The target is a DUF6471 domain-containing protein from Mesorhizobium sp.

Target sequence: MKAKDWNAEAKRVLKATLKRRGVTYAQLCDLLIQMGVSETEANLKNKISRGGFSFAFCLQCMAAIGDDSIYLGRDYMIEVDLQF

Starting binder sequence: SNTMMGAIQERIGKIIDETEGGPELFEKARAEAKRIGKNAKNREEFLMKIQKLLAEFFEELAEETKDPEGKKFLREERDALRKANAELEERAN

Predicted structure:
């Protein structure tokens, strides 16, 4: 699979996840900032538009939206029990 | 639970599968991640500790990975996690 195809896939998955959770880009940006991540809505939109974002970015988004699962591959999932 | 699953995670998973001892390294990281989740007081503390753990996991995996492109990929992702944590630590001070 070409790197370009993977970037398009990553973008599609992120957008679908945000839509399913009812989270706008503005809300995601606010959540990231509240968590201590330096971000702007414009930069966030650019990262998502380009696709192919880093694992760190994926992890930050997951934590921001309150997801309690960390994926390191199809067969490598970590389910955490967040107390807060 | 719905978690983002994309090209990066697929590459990581393949490297774990193809690396001798990879699944065992994952289980070590998984056990520690579960402890972090149970003990973290807020999302920021959780993120800082998880990023540190996973950066260490990527380096340990990279050490065992024989494919140079796989090593490079893991170390680039390790560096991104470390950089993100350095920024969080700077903000906290």
């Amino acid at each position: 699979m070409k790197a370009k195809d993977w970037n398009a896939e990553a973008k599609r998955v992120l957008k679908a996840t945000l839509k399913r959770r009812g989270v706008t880009y503005a809300q995601l940006c606010d959540l990231l900032i509240q968590m201590g991540v330096s971000e702007t809505e414009a930069n966030l939109k650019n990262k998502i538009s380009r696709g192919g974002f880093s694992f760190a970015f994926c992890l930050q988004c997951m934590a921001a939206i309150g997801d309690d699962s960390i994926y390191l591959g199809r067969d490598y999932m970590i389910e955490v029990d967040l107390q807060f | 639970s719905n978690t983002m699953m994309g090209a990066i995670q697929e590459r990581i998973g393949k490297i774990i599968d193809e690396t001798e001892g990879g699944p065992e390294l994952f289980e070590k990281a998984r056990a520690e991640a579960k402890r972090i989740g149970k003990n973290a007081k807020n999302r920021e503390e959780f993120l800082m500790k998880i990023q540190k753990l996973l950066a260490e996991f990527f380096e340990e995996l990279a050490e065992e990975t024989k494919d140079p492109e796989g090593k490079k990929f893991l170390r680039e992702e390790r560096d991104a996690l470390r950089k993100a944590n350095a920024e969080l630590e700077e903000r906290a001070n």

All structures and binding effects described here are predicted by computation, and none has been measured in a laboratory.

## Candidate 1: M5L and R43K

With M5L and R43K, predicted affinity is essentially unchanged, so the starting design remains the current lead. Binder Met5 rests against target Tyr71, Gly73 and Arg74, whereas leucine only grazes Val13 and Tyr71. Binder Lys43 does much the same job as arginine, lying against target Met35 and Phe84 while its hydrogen bond moves from the backbone of Ala63 to that of Ala64.

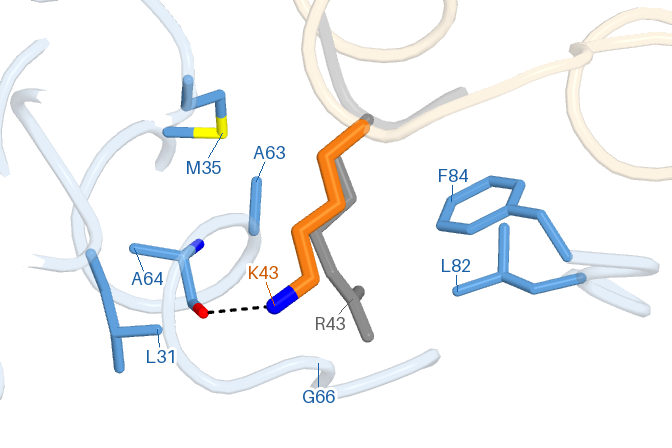
R43K near target Met35, Ala63, Ala64 and Phe84, with the old side chain in gray, the new one in orange and target residues in blue. Dashes in these pictures mark polar contacts in a single prediction; a bond that most other predictions lack is treated as absent in the text.

## Candidate 2: N2S and F26I

N2S with F26I is predicted to destabilize the complex, and both edits are dropped. Binder Ser2 gains a backbone hydrogen bond to target Tyr71. In helix 2, however, binder Phe26 spans target Leu72, Tyr76, Met77 and Ile78, and isoleucine reaches only Leu72 and Tyr76. Poorer coverage of this hydrophobic patch may outweigh the new bond.

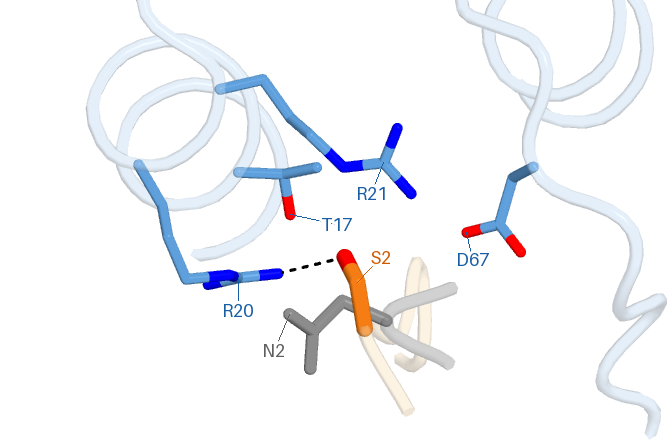
N2S with target Thr17, Arg20, Arg21 and Asp67.

## Candidate 3: R30E and K38R

R30E and K38R make no appreciable difference to predicted affinity and are not kept. Binder residue 30 lies against target Ile78 whichever charge it carries, which suggests that the contact uses the side chain's carbon stem. Binder residue 38 only brushes target Asp81 and Gln83, before and after.

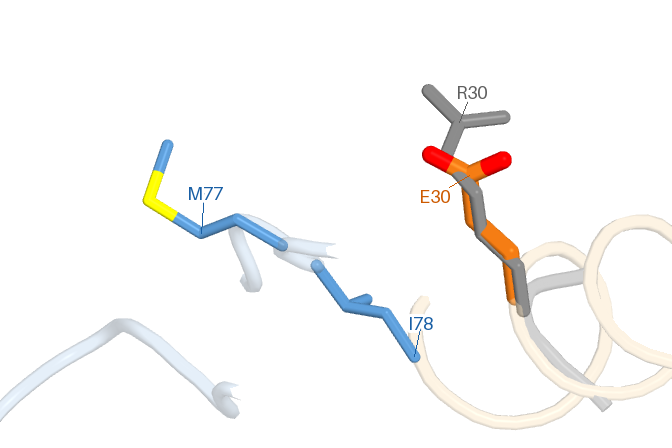
R30E beside target Met77 and Ile78.

## Candidate 4: I12Y and E77L

The binder carrying I12Y and E77L is far less likely to bind, by the model, and is discarded. Binder Tyr12 still meets target Phe55 and Leu72, but its ring and hydroxyl may fit poorly where a compact isoleucine sat. Binder Leu77 cannot make the hydrogen bond that glutamate forms with the backbone of target Phe55. Either change could be responsible.

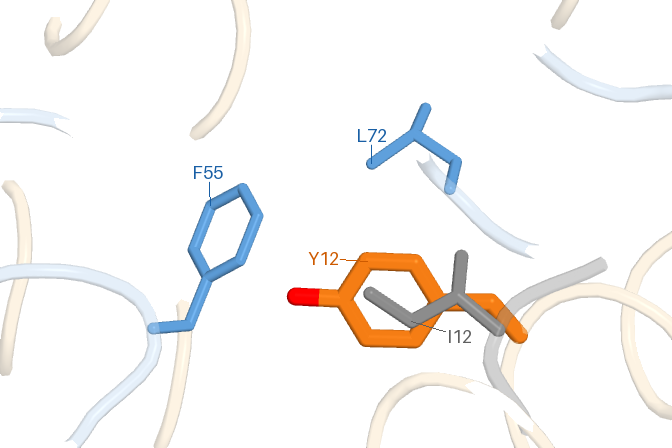
I12Y against target Phe55 and Leu72.

## Candidate 5: M4R and I50R

Predicted affinity decreases with M4R and I50R, so the current lead stands. Binder Met4 nestles against target Leu14 and Cys58, and arginine gives up both, merely skimming Ala10. In helix 3, binder Arg50 keeps target Ile70 and hydrogen-bonds to the backbone of Asp68, but loses the isoleucine's contact with Leu59. Both edits bring charge to nonpolar surfaces, a plausible cost.

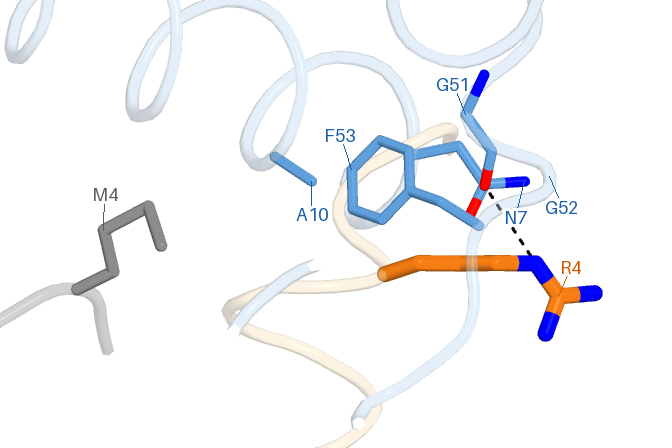
M4R near target Asn7, Ala10 and Phe53, with the old binder overlaid on the new pose.

## Candidate 6: F57M and F58Y

Together, F57M and F58Y are predicted to destabilize the complex severely, and neither is retained. Binder Met57 preserves the contact with target Leu72. Binder Tyr58 is left with only marginal contact with target Phe55 and Leu72, both of which phenylalanine presses against, and binder Ile12 also loses Phe55. The added hydroxyl may be hard to accommodate in this hydrophobic cluster.

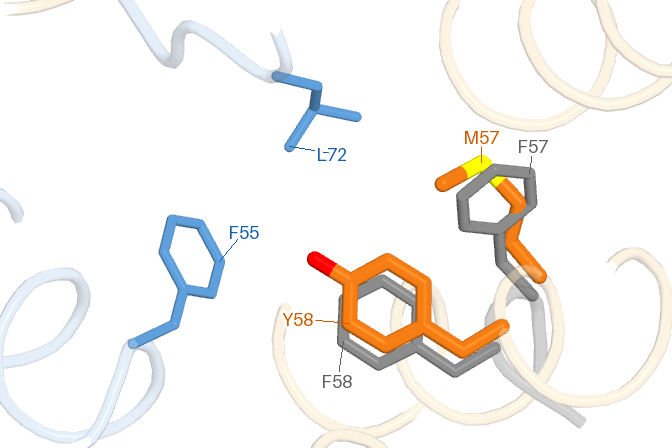
F58Y and F57M beside target Phe55 and Leu72.

## Candidate 7: S1N and F46L

S1N and F46L lower predicted affinity and are set aside. Binder residue 1 has no lasting contact with the target in either form. Binder Phe46, in helix 3, covers target Val80, Leu82 and Phe84, while leucine holds only Phe84. The broad ring probably gathers this stretch of target loop better than a smaller side chain can.

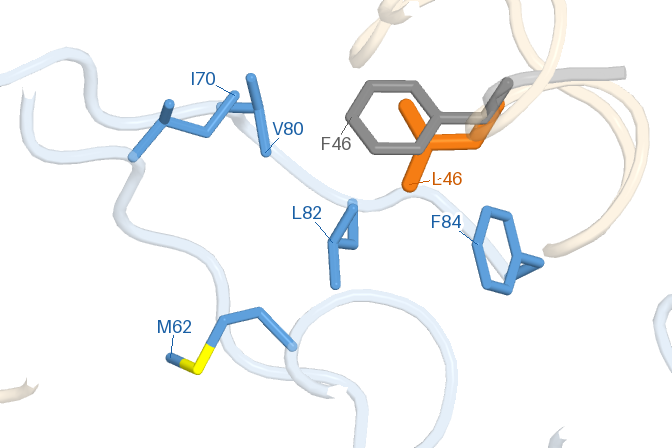
F46L among target Met62, Ile70, Val80, Leu82 and Phe84.

## Candidate 8: I8V and L88A

I8V with L88A is predicted to stabilize the complex, and this candidate becomes the current lead. Binder Val8 keeps target Phe55 but releases Ser54, and binder Ala88, in helix 4, keeps target Gly36 but releases Val37. Meanwhile, binder Met4 picks up target Phe53. Smaller side chains may let the binder settle more comfortably, though the contacts do not clearly explain the gain.

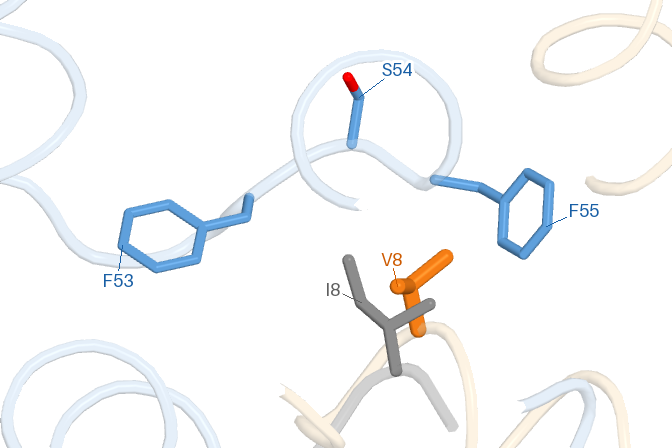
I8V beside target Phe53, Ser54 and Phe55.

## Candidate 9: M4Q and L47K

Predicted affinity decreases sharply with M4Q and L47K, and both are rejected. Binder Gln4 abandons the methionine's site at target Leu14, Phe53 and Cys58 for Arg20. Binder Leu47 lies across target Met35, Leu59 and Gln60, whereas lysine hardly reaches even Met35. A salt bridge between binder Glu10 and target Arg74 disappears, and another forms between binder Arg43 and target Asp68. As in candidate 5, polar replacements seem to undo hydrophobic anchors.

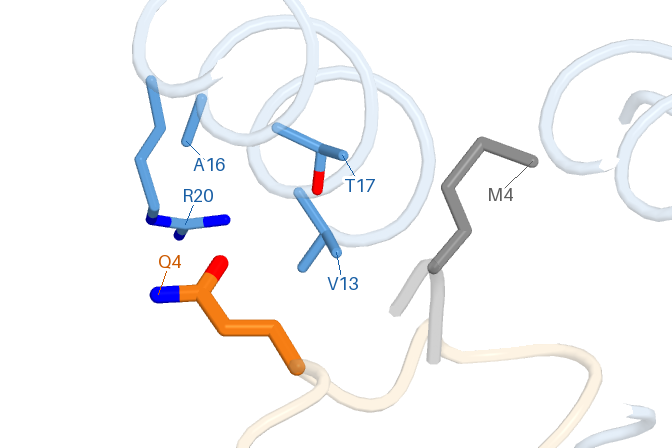
M4Q near target Val13, Thr17 and Arg20, with the old binder overlaid on the new pose.

## Candidate 10: P23S and F58L

With P23S and F58L, predicted affinity increases, and both edits join I8V and L88A in the current lead. Binder residue 23 gives up a faint contact with target Tyr76. Binder Leu58 keeps target Phe55 and lets go of Leu72, while binder Gln9 gains target Cys58 and Leu72. Unlike the tyrosine tried earlier, leucine is small and wholly nonpolar, which may help its neighbors repack. Serine's share of the gain cannot be separated out.

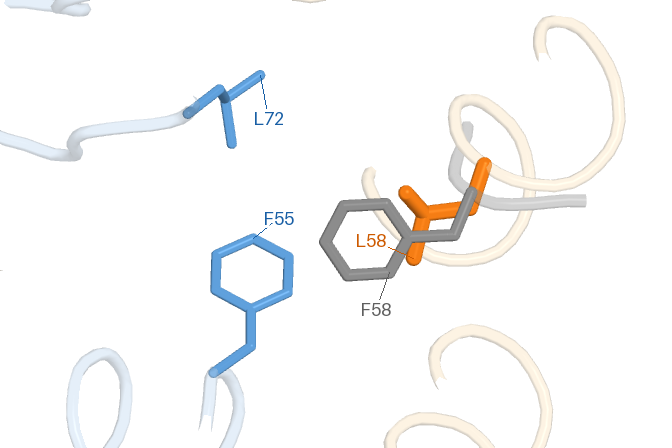
F58L beside target Phe55 and Leu72.

## Candidate 11: A7P and R43K

By the model, A7P and R43K make the binder less likely to bind, so the current lead is unchanged. Binder Pro7 touches target Trp6 but loses the alanine's backbone hydrogen bond to Asn7. Binder Lys43 keeps the hydrogen bond to the backbone of target Ala64 and drops the one to Ala63. Since R43K appeared harmless in candidate 1, suspicion falls on proline, which has no backbone NH to donate.

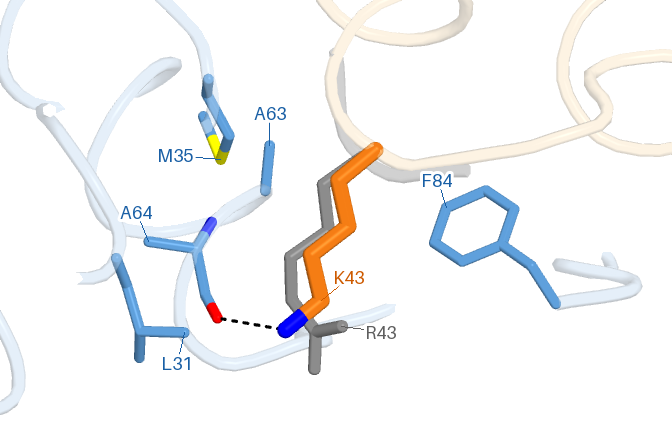
R43K with target Met35, Ala63, Ala64 and Phe84.

## Candidate 12: R43K and E44Q

Pairing R43K with E44Q leaves the predicted stability of the complex about the same, and neither edit is adopted. Binder Lys43 again loses target Ala63 while holding Met35, Ala64 and Phe84. Binder Gln44 leans on target Met35 just as glutamate does, so the negative charge seems dispensable.

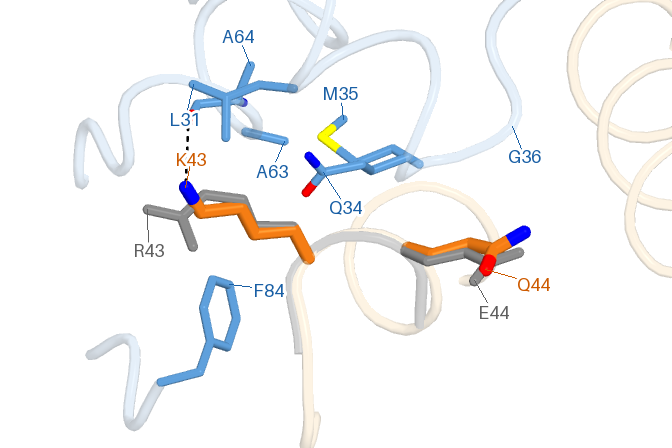
R43K and E44Q around target Met35, Ala63, Ala64 and Phe84.

## Candidate 13: L54F and R91N

L54F and R91N bring no clear change in predicted affinity, and the current lead stays. Binder Phe54 adds target Ile70 and Ile78 to the leucine's contacts with Phe55, Leu59 and Leu72. Binder Asn91 hydrogen-bonds to target Ser38 and the backbone of Gly36. Yet binder Gly13 loses its backbone hydrogen bond with target Leu72, so gains and losses may cancel.

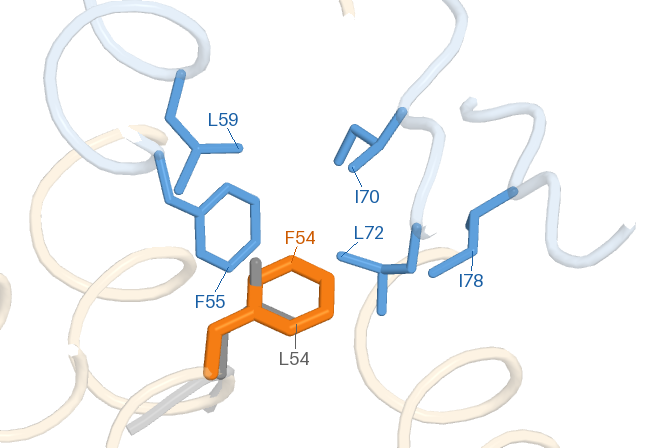
L54F among target Phe55, Leu59, Ile70, Leu72 and Ile78.

## Candidate 14: E44L and E87Q

The model finds the binder about as likely to bind with E44L and E87Q as without them, and they are left out. Binder Leu44 meets target Met35 as glutamate and glutamine do, suggesting little chemical preference there. Binder residue 87 stays at the fringe, just brushing target Gly36.

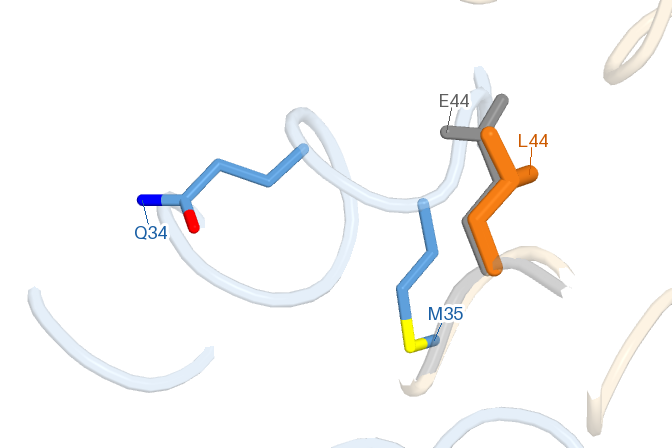
E44L beside target Gln34 and Met35.

## Candidate 15: A33L and R43K

Predicted affinity holds steady with A33L and R43K, which are not carried forward. Binder Leu33, in helix 2, extends from target Ile78 to Ile70, and binder Lys43 once more keeps Ala64 without Ala63. There appears to be room for a larger side chain at position 33, but no evident reward for the pair.

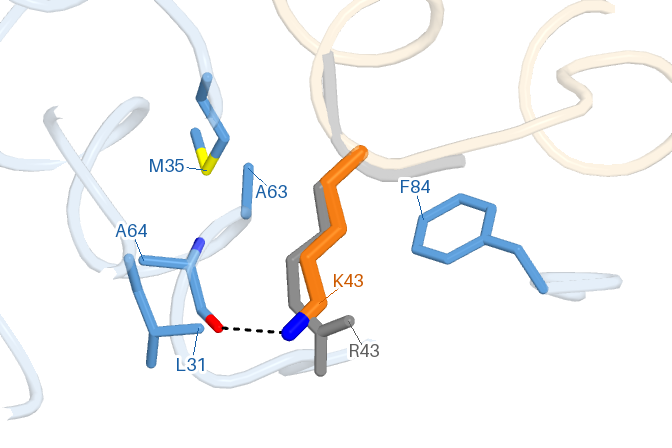
R43K near target Leu31, Met35, Ala64 and Phe84.

## Candidate 16: L81F and E87M

L81F and E87M are predicted neither to stabilize nor to destabilize the complex, so the current lead remains. Binder Phe81 adds target Leu59 to Phe55 and Ala56, but binder Leu54 loses target Leu59 and binder Leu58 loses target Phe55. The ring may simply take over surface its neighbors already covered. Binder Met87 only skims target Gly36 and Ser38.

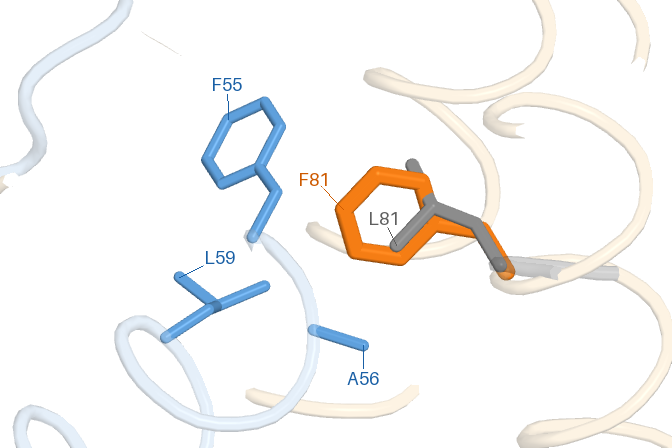
L81F against target Phe55, Ala56 and Leu59.

## Candidate 17: F26W and A40Q

F26W and A40Q reduce predicted affinity and are dropped. Binder Trp26 adds target Met77 to Leu72, Tyr76 and Ile78, while binder residue 40 stays marginal near target Phe84. Helix 1 changes its grip: binder Gly13 loses its backbone bond with target Leu72, and binder Gln9 gains bonds to the backbones of target Tyr71 and Gly73. Given the earlier result with isoleucine, phenylalanine may be the best-sized of the residues tried at position 26.

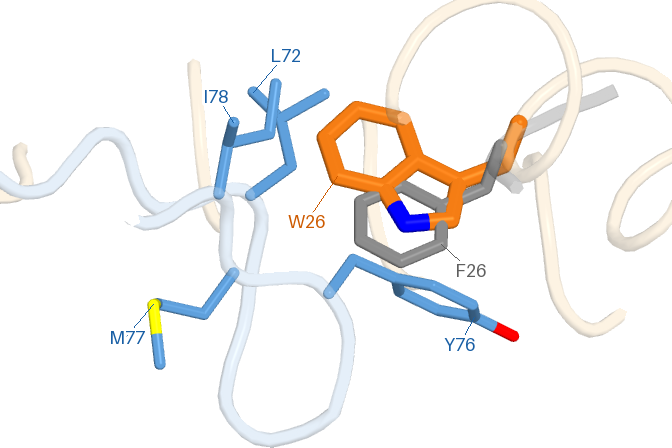
F26W with target Leu72, Tyr76, Met77 and Ile78.

## Candidate 18: G6T and G37A

The complex is predicted to be less stable with G6T and G37A, and neither is kept. Binder Thr6 makes firmer contact with target Phe53, and binder Ala37 with target Val80. However, binder Ala7 loses its backbone bond to target Asn7, and binder Gln9 loses target Cys58 and Leu72. Both glycines lie close to the target, where added atoms could push neighbors out of place.

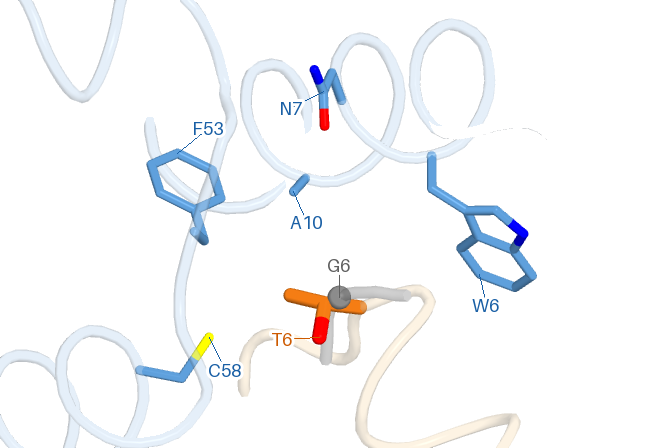
G6T among target Trp6, Asn7, Ala10, Phe53 and Cys58.

## Candidate 19: M5V and G37A

With M5V and G37A, binding is less likely, by the model, and the current lead stands. Binder residue 5 leaves target Trp6, Tyr71, Gly73 and Arg74 for Phe53, Ser54, Phe55 and Cys58, forming a backbone hydrogen bond with Phe53. Binder Ala37 again meets target Val80. The repositioned loop may be costly, but G37A appears in both this decline and the previous one and could equally be the cause.

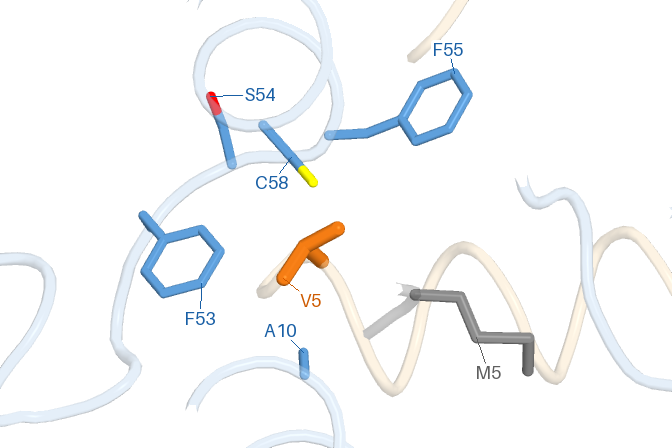
M5V near target Phe53, Ser54, Phe55 and Cys58, with the old binder overlaid on the new pose.

## The resulting design and the target's preferences

Candidate 10 is the best design overall. It carries I8V, P23S, F58L and L88A, with higher predicted affinity than the starting binder and a confidently modelled interface.

Final binder sequence: SNTMMGAVQERIGKIIDETEGGSELFEKARAEAKRIGKNAKNREEFLMKIQKLLAEFLEELAEETKDPEGKKFLREERDALRKANAEAEERAN

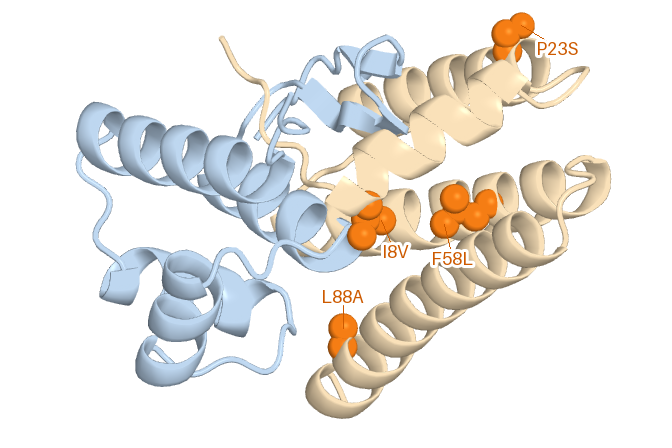
The whole final complex, with the target in pale blue, the binder in pale orange and side chains that differ from the start as orange spheres.

The predictions favor a largely hydrophobic interface with carefully sized side chains, although paired edits make each position's preference an inference. Binder Ile12, Leu54, Phe57, Leu58 and Leu81 surround target Phe55 and Leu72. Binder Phe26 covers target Leu72, Tyr76 and Ile78, and binder Phe46 covers target Met62, Leu82 and Phe84, with phenylalanine preferred at both positions. Nonpolar side chains are also favored at binder Met4, against target Leu14, Cys61 and Met62, and at binder Leu47 and Ile50, against target Leu59 and Ile70 respectively.

Binder position 43 accepts arginine or lysine, each able to lie along target Met35 and Phe84 while hydrogen-bonding to the backbone. Binder positions 30, 44 and 87 appear permissive. Smaller residues at binder positions 8, 58 and 88 accompany the predicted gains, whereas extra bulk at 33, 54 and 81 adds contacts without evident benefit. The model argues against polar or charged residues at binder positions 4, 47 and 50, tyrosine at 12 or 58, proline at 7, and side chains in place of Gly6 and Gly37.